# Nanobody mutations against the antitoxin HicB

The target is the antitoxin HicB from Fibrobacter, possibly a single domain of it: MNYVARFFKDGDGIGVEFPDVPGAFTCADSMEEAKQMAKECLDGVLSVMLDRRDPLPEAKTKADPKRRLFPVFVDERLAIAYSVFEARRGKSAAEISRRMGISRQAYQRLEDPKSSLSVSTLIKLADALGKKLEVRLV

The starting nanobody, numbered sequentially along the chain like the target: QVQLVETGGGLVQPGGSLRLSCTASGFTSSTSIMTWYRQAPGKQRELVAVIPSNGRFGNYTDSVRGRFTISRDNTKNMVYLQMNSLKPEDTAVYYCNVWFNRSWGQGTQVTVSS

Computed backbone of the complex, before any changes:
């Protein structure tokens, strides 16, 4: 899961914005710092959005190094949690937790990026959601 | 081990203000996103605010936007939450944390009541 960031000169520093992620803006004093802040900004904004149960933003903007458009990867734990939430959208958490044989409270941890999820748990979760689990290293 | 100590909670009337502080140890806070959460009685813990490692541009849940301000002092390993225009709905135990740290401090109680 990644979104493209635009890096631009902003006074004596570097501004960062995400065309596809509303409200995702930050700045830094150098390009090296700006790359790190872009990741922190993206992860921070998406964490607030997931907590509010907002739809995952569509990644429409293409990377273009000549225009300072670079991909920024979402923290994998956050990306997994958001993907689980999106897969459950329109389904009852109570029903999914029953299918998994766990409490409603235990289920809520599976949509929490702070929780530790095993591969075994992801497989059971995908089955309970009626989804296929696909894993790629990029 | 990350250790987090929240302070500055108390009893305040509606419309009042409080400033919460978070002392962090066992890591360098200047390299991590810092967060504030809250938990009201009988409710799940909810994210309130996040701040990046350079201390620029906090992000907030909608219910506190414009009333709460997250800030940090990396030289002191401190994170703050300035809470203005407090409402009874803000009554909760407030927790700070480091990005994806799974352990919690004791929190600090904020009570907004007449």
């Amino acid at each position: 899961m990644n979104y493209v960031a635009r890096f631009f000169k902003d006074g004596d520093g570097i501004g960062v914005e995400f065309p596809d992620v509303p409200g995702a803006f930050t700045c830094a004093d150098s390009m090296e710092e700006a790359k790190q802040m872009a990741k922190e900004c993206l992860d921070g904004v998406l964490s607030v959005m997931l907590d509010r149960r907002d739809p995952l933003p569509e990644a429409k903007t293409k990377a273009d190094p000549k225009r300072r458009l670079f991909p920024v990867f979402v923290d994998e734990r956050l990306a997994i949690a958001y993907s689980v939430f999106e897969a459950r959208r329109g389904k009852s958490a109570a029903e999914i937790s029953r299918r998994m044989g766990i409490s409603r409270q235990a289920y809520q941890r599976l949509e929490d990026p702070k929780s530790s999820l095993s591969v075994s748990t992801l497989i059971k979760l995908a089955d309970a959601l009626g989804k296929k689990l696909e894993v790629r290293l990029v | 081990q990350v250790q987090l100590v929240e302070t500055g909670g108390g009893l305040v009337q509606p419309g009042g203000s409080l400033r919460l502080s978070c002392t962090a140890s066992g890591f360098t806070s200047s390299t991590s996103i810092m967060t504030w959460y809250r938990q009201a009685p009988g409710k799940q813990r909810e994210l309130v605010a996040v701040i990046p490692s350079n201390g620029r541009f906090g992000n907030y849940t909608d219910s506190v936007r414009g009333r709460f301000t997250i800030s940090r002092d990396n030289t002191k390993n401190m994170v703050y939450l300035q809470m203005n225009s407090l409402k009874p709905e803000d009554t909760a135990v407030y927790y700070c944390n480091v990005w994806f740290n799974r352990s919690w401090g004791q929190g600090t109680q904020v009570t907004v009541s007449s």

All structures and binding changes here come from computational prediction, and none is measured.

## Step 1: Phe57→Trp

Phe57→Trp is worth a look, because it is predicted to impair binding severely compared with the starting design. In the binder's CDR2, Phe57 lies against the target's Phe25, Thr26 and Cys27, all on a strand. With tryptophan the model finds no reliable complex, so the larger ring may not fit there. The starting design remains the current lead.

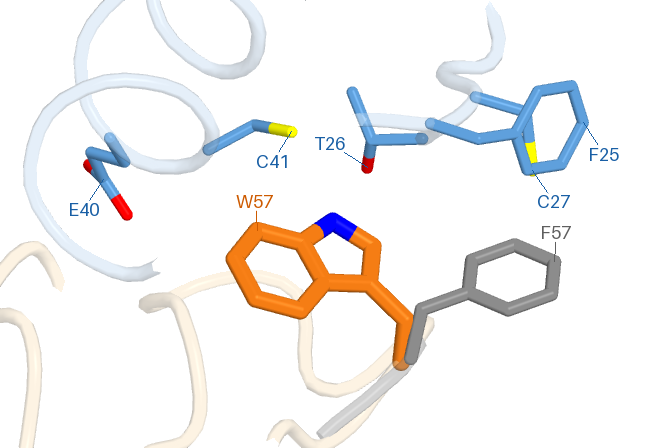
Phe57→Trp laid onto the earlier pose near the target's Phe25, Thr26 and Cys27, with the old side chain gray, the new one orange and target residues blue. Dashes in these pictures mark polar contacts in a single prediction; some don't hold up in repeat predictions, and the text doesn't count them.

## Step 2: Asn54→Ile and Phe57→Leu

After Asn54→Ile and Phe57→Leu, the binder is expected to show a large loss in affinity relative to the current lead. Asn54, also in CDR2, hydrogen-bonds to the backbone of the target's Cys27 and touches its Met37. Isoleucine has no polar group for that bond, and leucine gives up the flat ring at 57. The placement becomes uncertain, and this step cannot separate the two effects. Neither mutation is kept.

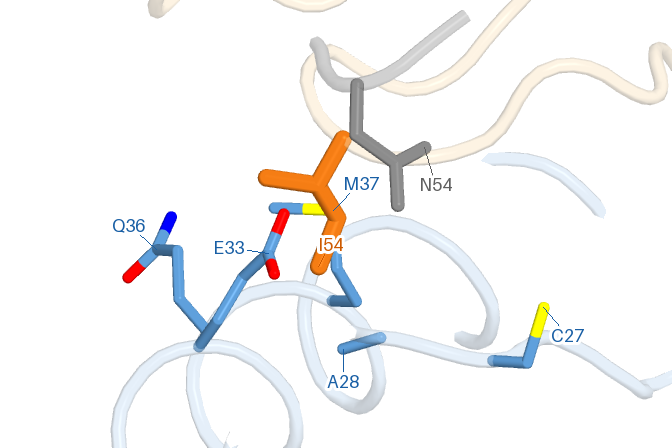
Asn54→Ile laid onto the earlier pose, with the target's Cys27, Glu33 and Met37.

## Step 3: Asn54→Ile

For Asn54→Ile alone, predicted binding is far lower. Even with Phe57 intact, the binder has no dependable pose, so this mutation is enough to account for the previous result. A hydrophobic side chain could suit the target's Met37, but that apparently does not make up for losing the amide and its hydrogen bond. Asn54 stays.

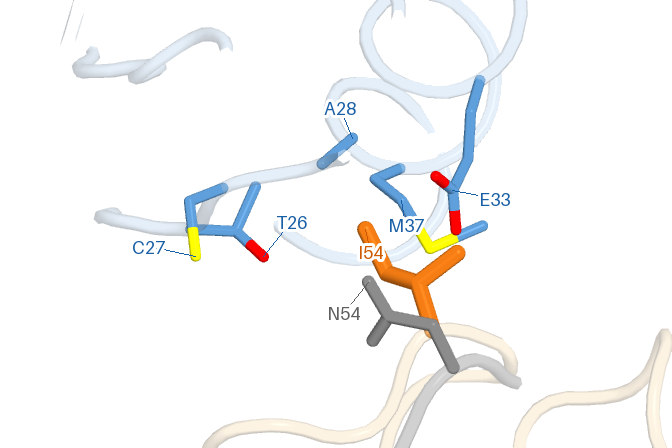
Asn54→Ile laid onto the earlier pose, beside the target's Thr26, Cys27 and Met37.

## Step 4: Phe57→Trp and Asn59→Val

The Phe57→Trp, Asn59→Val variant shows much poorer predicted binding. The binder's Asn59, in CDR2, rests against Val45 and Val48 on a target helix, so valine is a plausible chemical match. However, no credible complex emerges, as with Trp57 alone. Valine does not rescue the tryptophan, its own effect is unknown, and both are dropped.

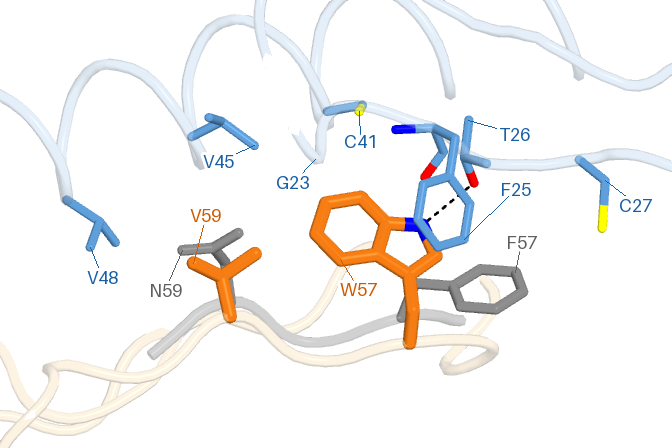
Phe57→Trp and Asn59→Val, with the target's Phe25, Thr26, Cys27, Val45 and Val48.

## Step 5: Pro52→Glu and Arg102→Asn

Pro52→Glu with Arg102→Asn merits attention, because the pair is predicted to improve binding greatly. The binder's Pro52, in CDR2, only grazes the target's Met37 and Glu40, whereas glutamate hydrogen-bonds to the target's Thr26 and lies against its Cys41. In CDR3, Arg102 contacts the target's Lys114 and Ser116, while asparagine just brushes Lys114.

Removing a positive charge beside that lysine may help, as may the new bond from position 52, but neither mutation is tested alone here. The binder's Leu47 loses its backbone hydrogen bond to the target's Asp51. This variant becomes the current lead.

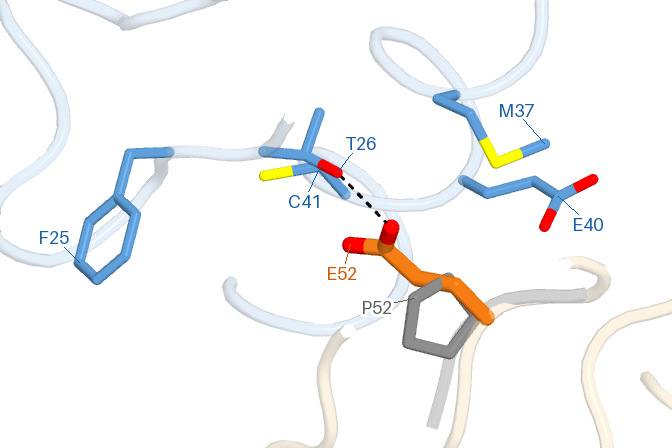
Pro52→Glu, with the target's Thr26, Met37, Glu40 and Cys41.

## Step 6: Phe100→Leu and Asn102→Asp

After Phe100→Leu and Asn102→Asp, modelled affinity falls far below that of the current lead. Phe100, in the binder's CDR3, covers a target patch made of Asp75, Arg77, Leu78, Pro113 and Lys114. Leucine offers less surface, and aspartate adds a negative charge that might be expected to suit the lysine. The model cannot place this variant with confidence, and the contacts do not show which mutation is responsible. Both are set aside.

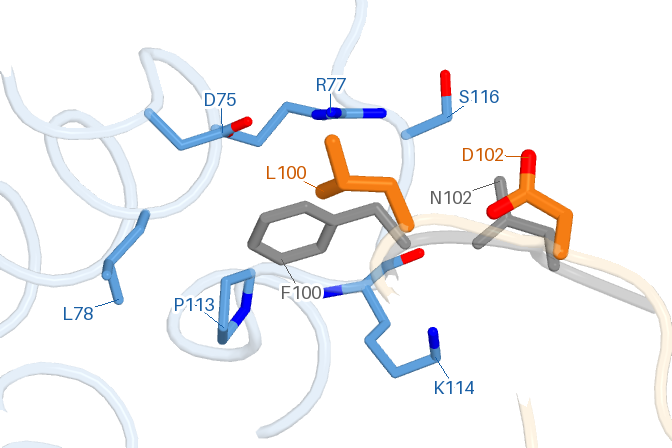
Phe100→Leu and Asn102→Asp laid onto the earlier pose, with the target's Asp75, Arg77, Pro113 and Lys114.

## Step 7: Glu52→Ser and Phe100→Trp

For Glu52→Ser with Phe100→Trp, predicted binding is higher. The binder's Trp100 keeps the phenylalanine's contacts and adds a hydrogen bond to the target's Asp75, something an indole NH can supply. Ser52 gives up the glutamate's contacts and only skims the target's Met37 and Glu40.

The binder's Phe57 also moves off the target's Phe25 and Thr26 and onto its Cys41. In the binder, Leu47 regains its bond to target Asp51 and Val50 meets target Val48, while Gln44 leaves target Gln108. The gain cannot be assigned to either mutation, and both enter the current lead.

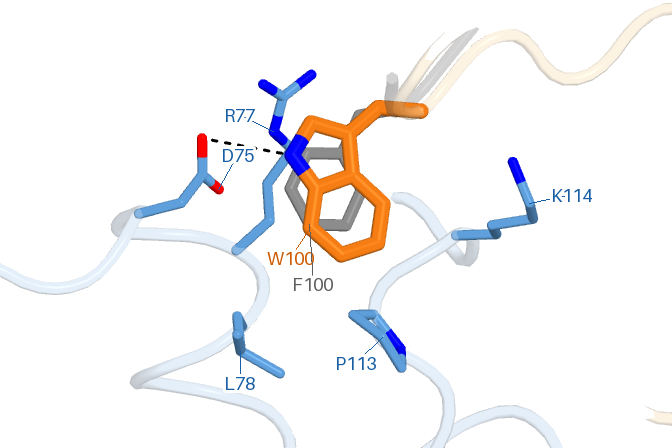
Phe100→Trp, with the target's Asp75, Arg77, Leu78, Pro113 and Lys114.

## Step 8: Ser52→Pro

The Ser52→Pro variant, which restores the starting residue, shows far poorer predicted binding. Both side chains make only glancing contact with the target's Met37 and Glu40, so the difference seems to lie with their neighbours. The binder's Asn54 switches its hydrogen bond from the target's Glu33 back to the Cys27 backbone. The binder's Phe57 leaves the target's Cys41 and Gly44 and returns to Phe25 and Thr26.

Proline restricts the backbone and probably holds CDR2 in a less favorable shape. That would also fit the gain seen when glutamate replaced it. Ser52 is retained.

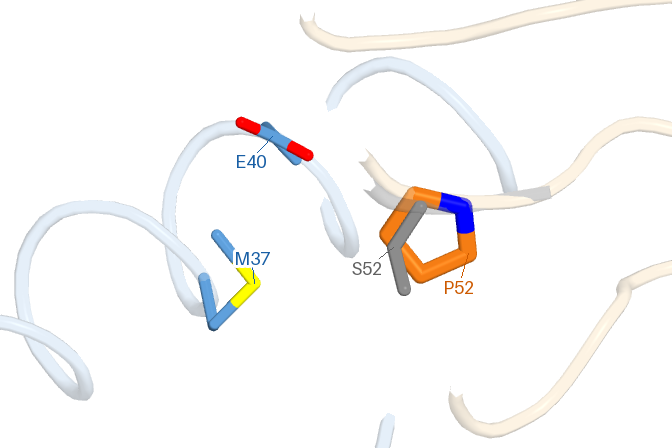
Ser52→Pro, with the target's Met37 and Glu40.

## Step 9: Ile33→Trp and Arg56→His

Ile33→Trp with Arg56→His deserves a look, because the pair is predicted to weaken binding sharply. The binder's Ile33, in CDR1, sits against Glu40 on a target helix. Its Arg56, in CDR2, touches the target's Cys27 and forms a salt bridge with Asp29. Tryptophan may crowd the helix, and the shorter, mostly neutral histidine is unlikely to maintain the bridge. With no trustworthy pose to inspect, either could be the cause. The current lead is unchanged.

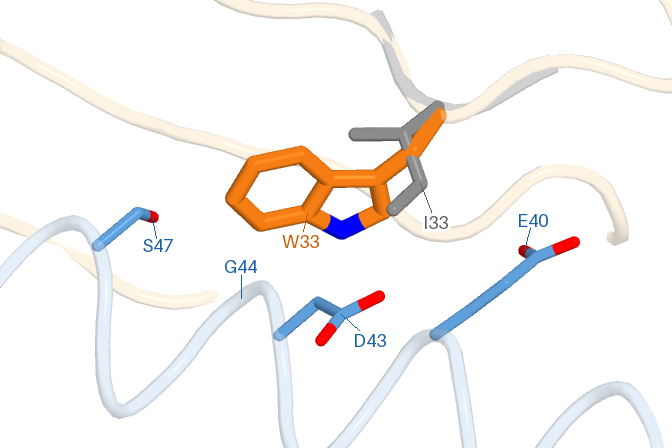
Ile33→Trp laid onto the earlier pose, with the target's Glu40, Asp43, Gly44 and Ser47.

## Step 10: Ser53→Tyr and Phe57→Pro

After Ser53→Tyr and Phe57→Pro, the binder is expected to lose much of its affinity relative to the current lead. In CDR2, Ser53 hydrogen-bonds to the target's Glu40 through both backbone and side chain, and Phe57 now lies against the target's Cys41, Gly44 and Val45. Tyrosine would put its hydroxyl much farther out, while proline removes the ring at 57 and constrains the loop. The model settles on no clear complex, and neither mutation goes forward.

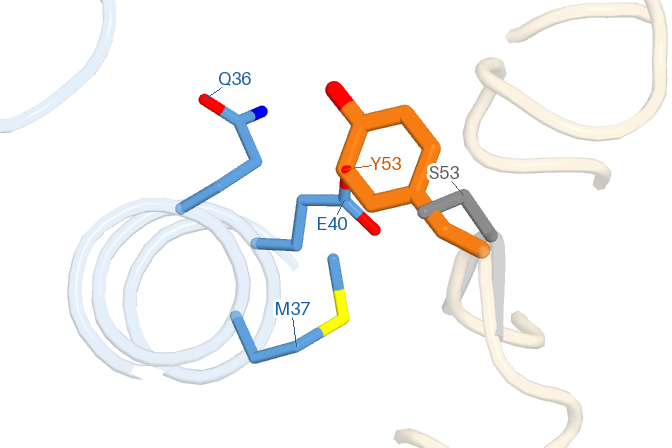
Ser53→Tyr laid onto the earlier pose, with the target's Gln36, Met37 and Glu40.

## Step 11: Asn101→Leu and Asn102→His

For Asn101→Leu with Asn102→His, computed binding is much lower. In the current lead's CDR3, Asn101 only brushes the target's Lys114, while Asn102 rests against that residue and hydrogen-bonds to its backbone. The variant adopts a different pose in which neither new side chain holds a consistent target contact. Small polar residues may help seat this part of the loop, though the two effects are not separable. Both asparagines stay.

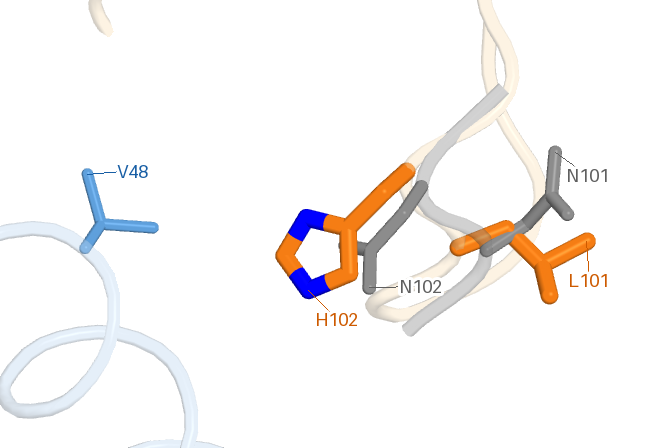
Asn101→Leu and Asn102→His, with the old binder laid onto the new pose and the target's Val48 drawn.

## Step 12: Trp100→Leu

The Trp100→Leu variant shows better predicted binding. The binder's leucine touches only the target's Arg77 and Pro113, giving up the hydrogen bond to Asp75 and the contacts with Leu78 and Lys114. Next to it, the binder's Trp99 now reaches target Asp75 and exchanges its packing against target Ser47 for a hydrogen bond. The binder's Phe57 trades target Gly44 for Thr26.

The smaller side chain may let Trp99 settle more favorably. The result also casts suspicion on Asp102 in step 6, although position 52 differed then. Leu100 joins the current lead.

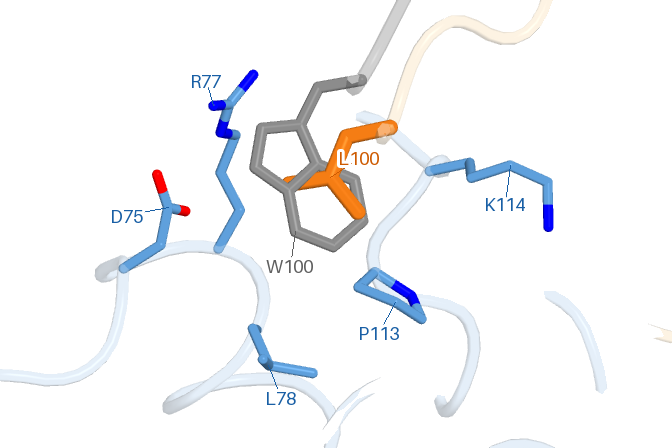
Trp100→Leu, with the target's Asp75, Arg77, Leu78, Pro113 and Lys114.

## Step 13: Ser53→Tyr and Asn54→Tyr

Ser53→Tyr with Asn54→Tyr is worth examining, because the pair is predicted to impair binding heavily. The binder's Ser53 and Asn54 hydrogen-bond to Glu40 and Glu33, respectively, on the target helix that also carries Met37. Two large rings probably cannot reproduce these short-range bonds, and the model yields no convincing pose. Both mutations are discarded.

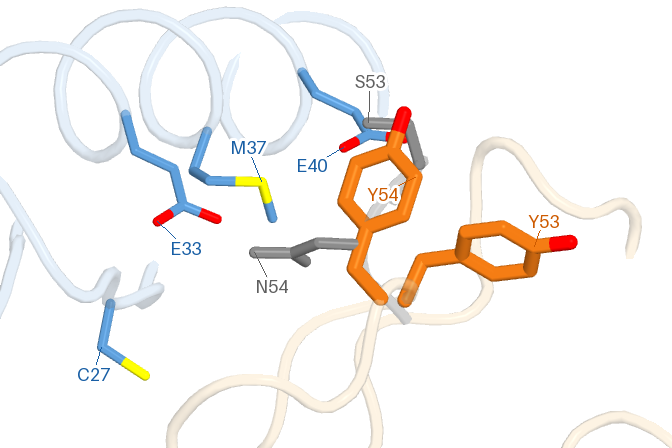
Ser53→Tyr and Asn54→Tyr, with the target's Cys27, Glu33, Met37 and Glu40.

## Step 14: Phe57→Ile and Asn101→His

After Phe57→Ile and Asn101→His, the binder is expected to show a loss in affinity relative to the current lead. Its Ile57 keeps contact with the target's Thr26 but no longer reaches Cys41 or Val45. The binder's Val50 also loses target Gly44 and Val48, though its Asn59 picks up Gly44. His101 only grazes the target's Lys114, as asparagine does. The thinner packing points to position 57, but no variant isolates this mutation. Neither is kept.

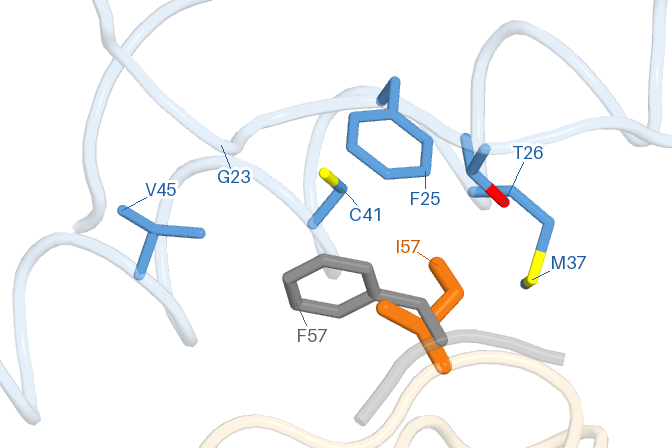
Phe57→Ile, with the target's Phe25, Thr26, Cys41 and Val45.

## Step 15: Asn54→Ile and Phe57→Ser

For Asn54→Ile with Phe57→Ser, predicted binding is far lower. Isoleucine cannot make the binder's hydrogen bond to target Glu33, and serine is probably too small to span the target's Thr26, Cys41 and Val45. The pose is unresolved. Since Ile54 is damaging by itself in step 3, this says little about serine alone. The current lead stands.

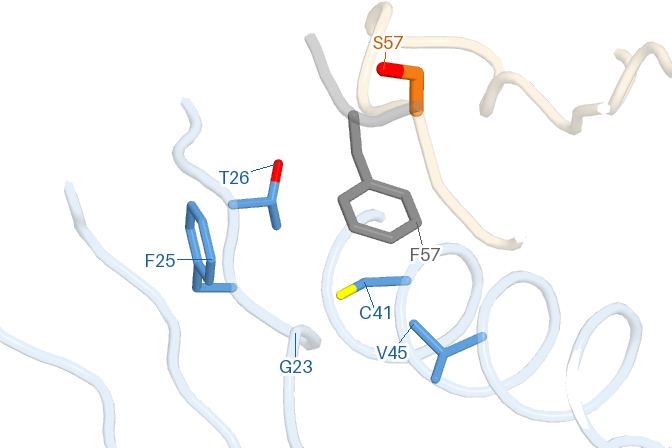
Phe57→Ser laid onto the earlier pose, with the target's Thr26, Cys41 and Val45.

## Step 16: Ile33→Arg

The Ile33→Arg variant shows much poorer predicted binding. A positive charge might seem a good partner for the target's Glu40, which the binder's Ile33 touches. Instead the binder takes a different pose, with the arginine forming a salt bridge to the target's Glu33 and contacting its Met37. That bridge apparently cannot make up for leaving the original arrangement. Ile33 stays.

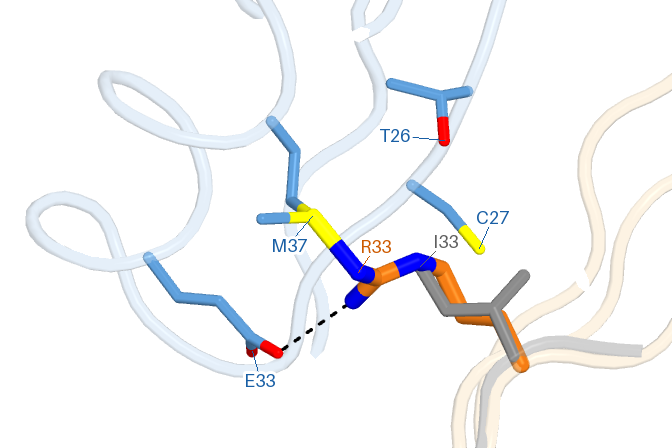
Ile33→Arg, with the old binder laid onto the new pose and the target's Glu33 and Met37 drawn.

## Step 17: Asn102→Trp

Asn102→Trp is of interest, because it is predicted to reduce binding steeply. The binder's Asn102 lies against the target's Lys114, whereas tryptophan finds no stable partner. The pose shifts, and the binder's Val50, Phe57 and Trp99 lose contact with the target's Val48, Thr26 and Asp43, respectively. A bulky ring here seems to unseat the wider interface, which would also fit the His102 variant. Asn102 is retained.

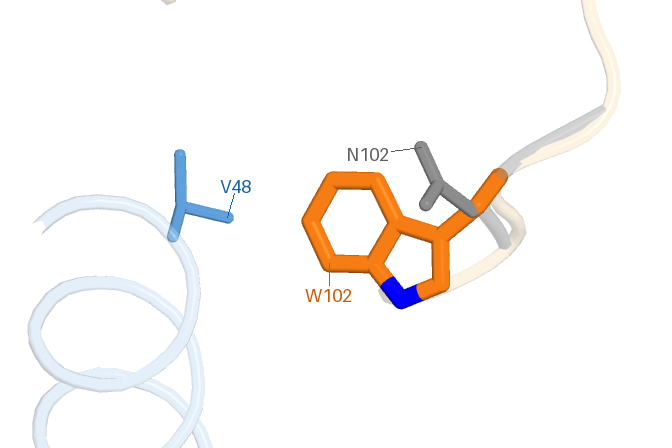
Asn102→Trp, with the old binder laid onto the new pose and the target's Val48 drawn.

## Step 18: Ile33→Met

After Ile33→Met, the binder is expected to show roughly the same affinity as the current lead. Methionine keeps the contact with the target's Glu40 and extends to Asp43 and Gly44, while the binder's Val50 loses target Val48. A flexible, uncharged side chain seems to be tolerated here, but the added contacts bring no clear gain. The mutation is not carried forward.

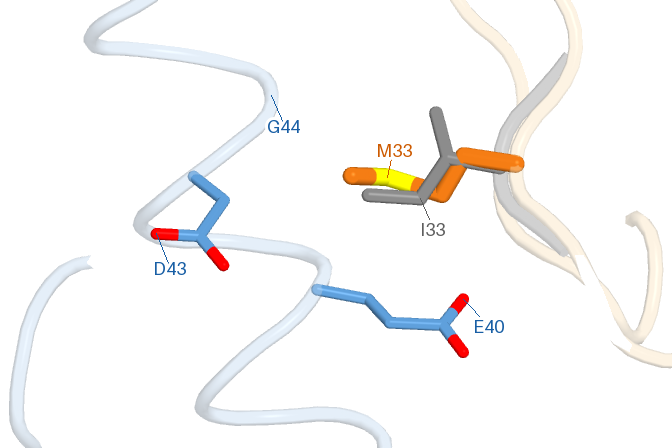
Ile33→Met, with the target's Glu40, Asp43 and Gly44.

## The resulting design

The best design is the lead from step 12, which differs from the start by Pro52→Ser, Phe100→Leu and Arg102→Asn. Its interface is modelled with confidence, and its predicted binding is far better than that of the starting design.

Its sequence is: QVQLVETGGGLVQPGGSLRLSCTASGFTSSTSIMTWYRQAPGKQRELVAVISSNGRFGNYTDSVRGRFTISRDNTKNMVYLQMNSLKPEDTAVYYCNVWLNNSWGQGTQVTVSS

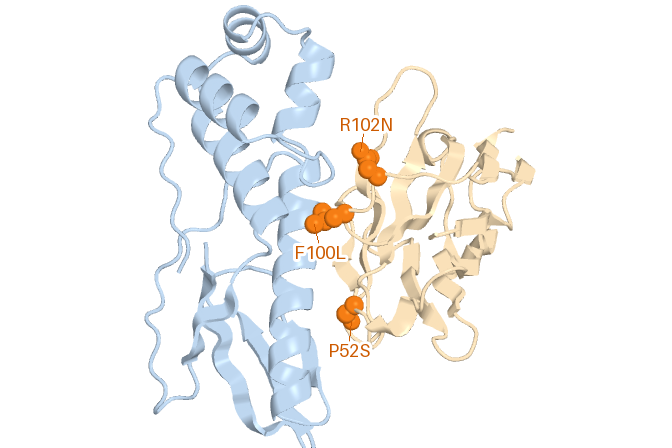
The whole final complex, with the target pale blue, the binder pale orange and the side chains that differ from the start as orange spheres.

## What HicB wants from a binder

The predictions favor a CDR2 with short polar side chains facing the target's acidic helix: Ser53 for target Glu40 and Asn54 for target Glu33. They favor phenylalanine at binder position 57, between the target's Thr26, Cys41 and Val45, and serine over proline at 52. The binder's Arg56 supplies a salt bridge to target Asp29, though it is never changed alone. At binder position 33, isoleucine or methionine suits the surface around target Glu40.

In CDR3, the predictions favor leucine over tryptophan at 100, against the target's Arg77 and Pro113, and a small neutral amide at 102, beside its Lys114. The binder's Trp99 is never mutated, but it contacts the target's Asp43, Ser47 and Asp75. Also untested are the framework contacts: Leu47 with target Ser47, Val48 and Asp51, Asp62 with target Arg52, Gln44 with target Gln108, and Tyr37 and Trp104 with target Lys114.

The clearest binder residues to avoid, each predicted to cause a large loss on its own, are Arg33, Pro52, Ile54, Trp57 and Trp102. Across these steps, the predictions favor side chains that preserve the pose and let their neighbours fit over those that simply add bulk or contacts.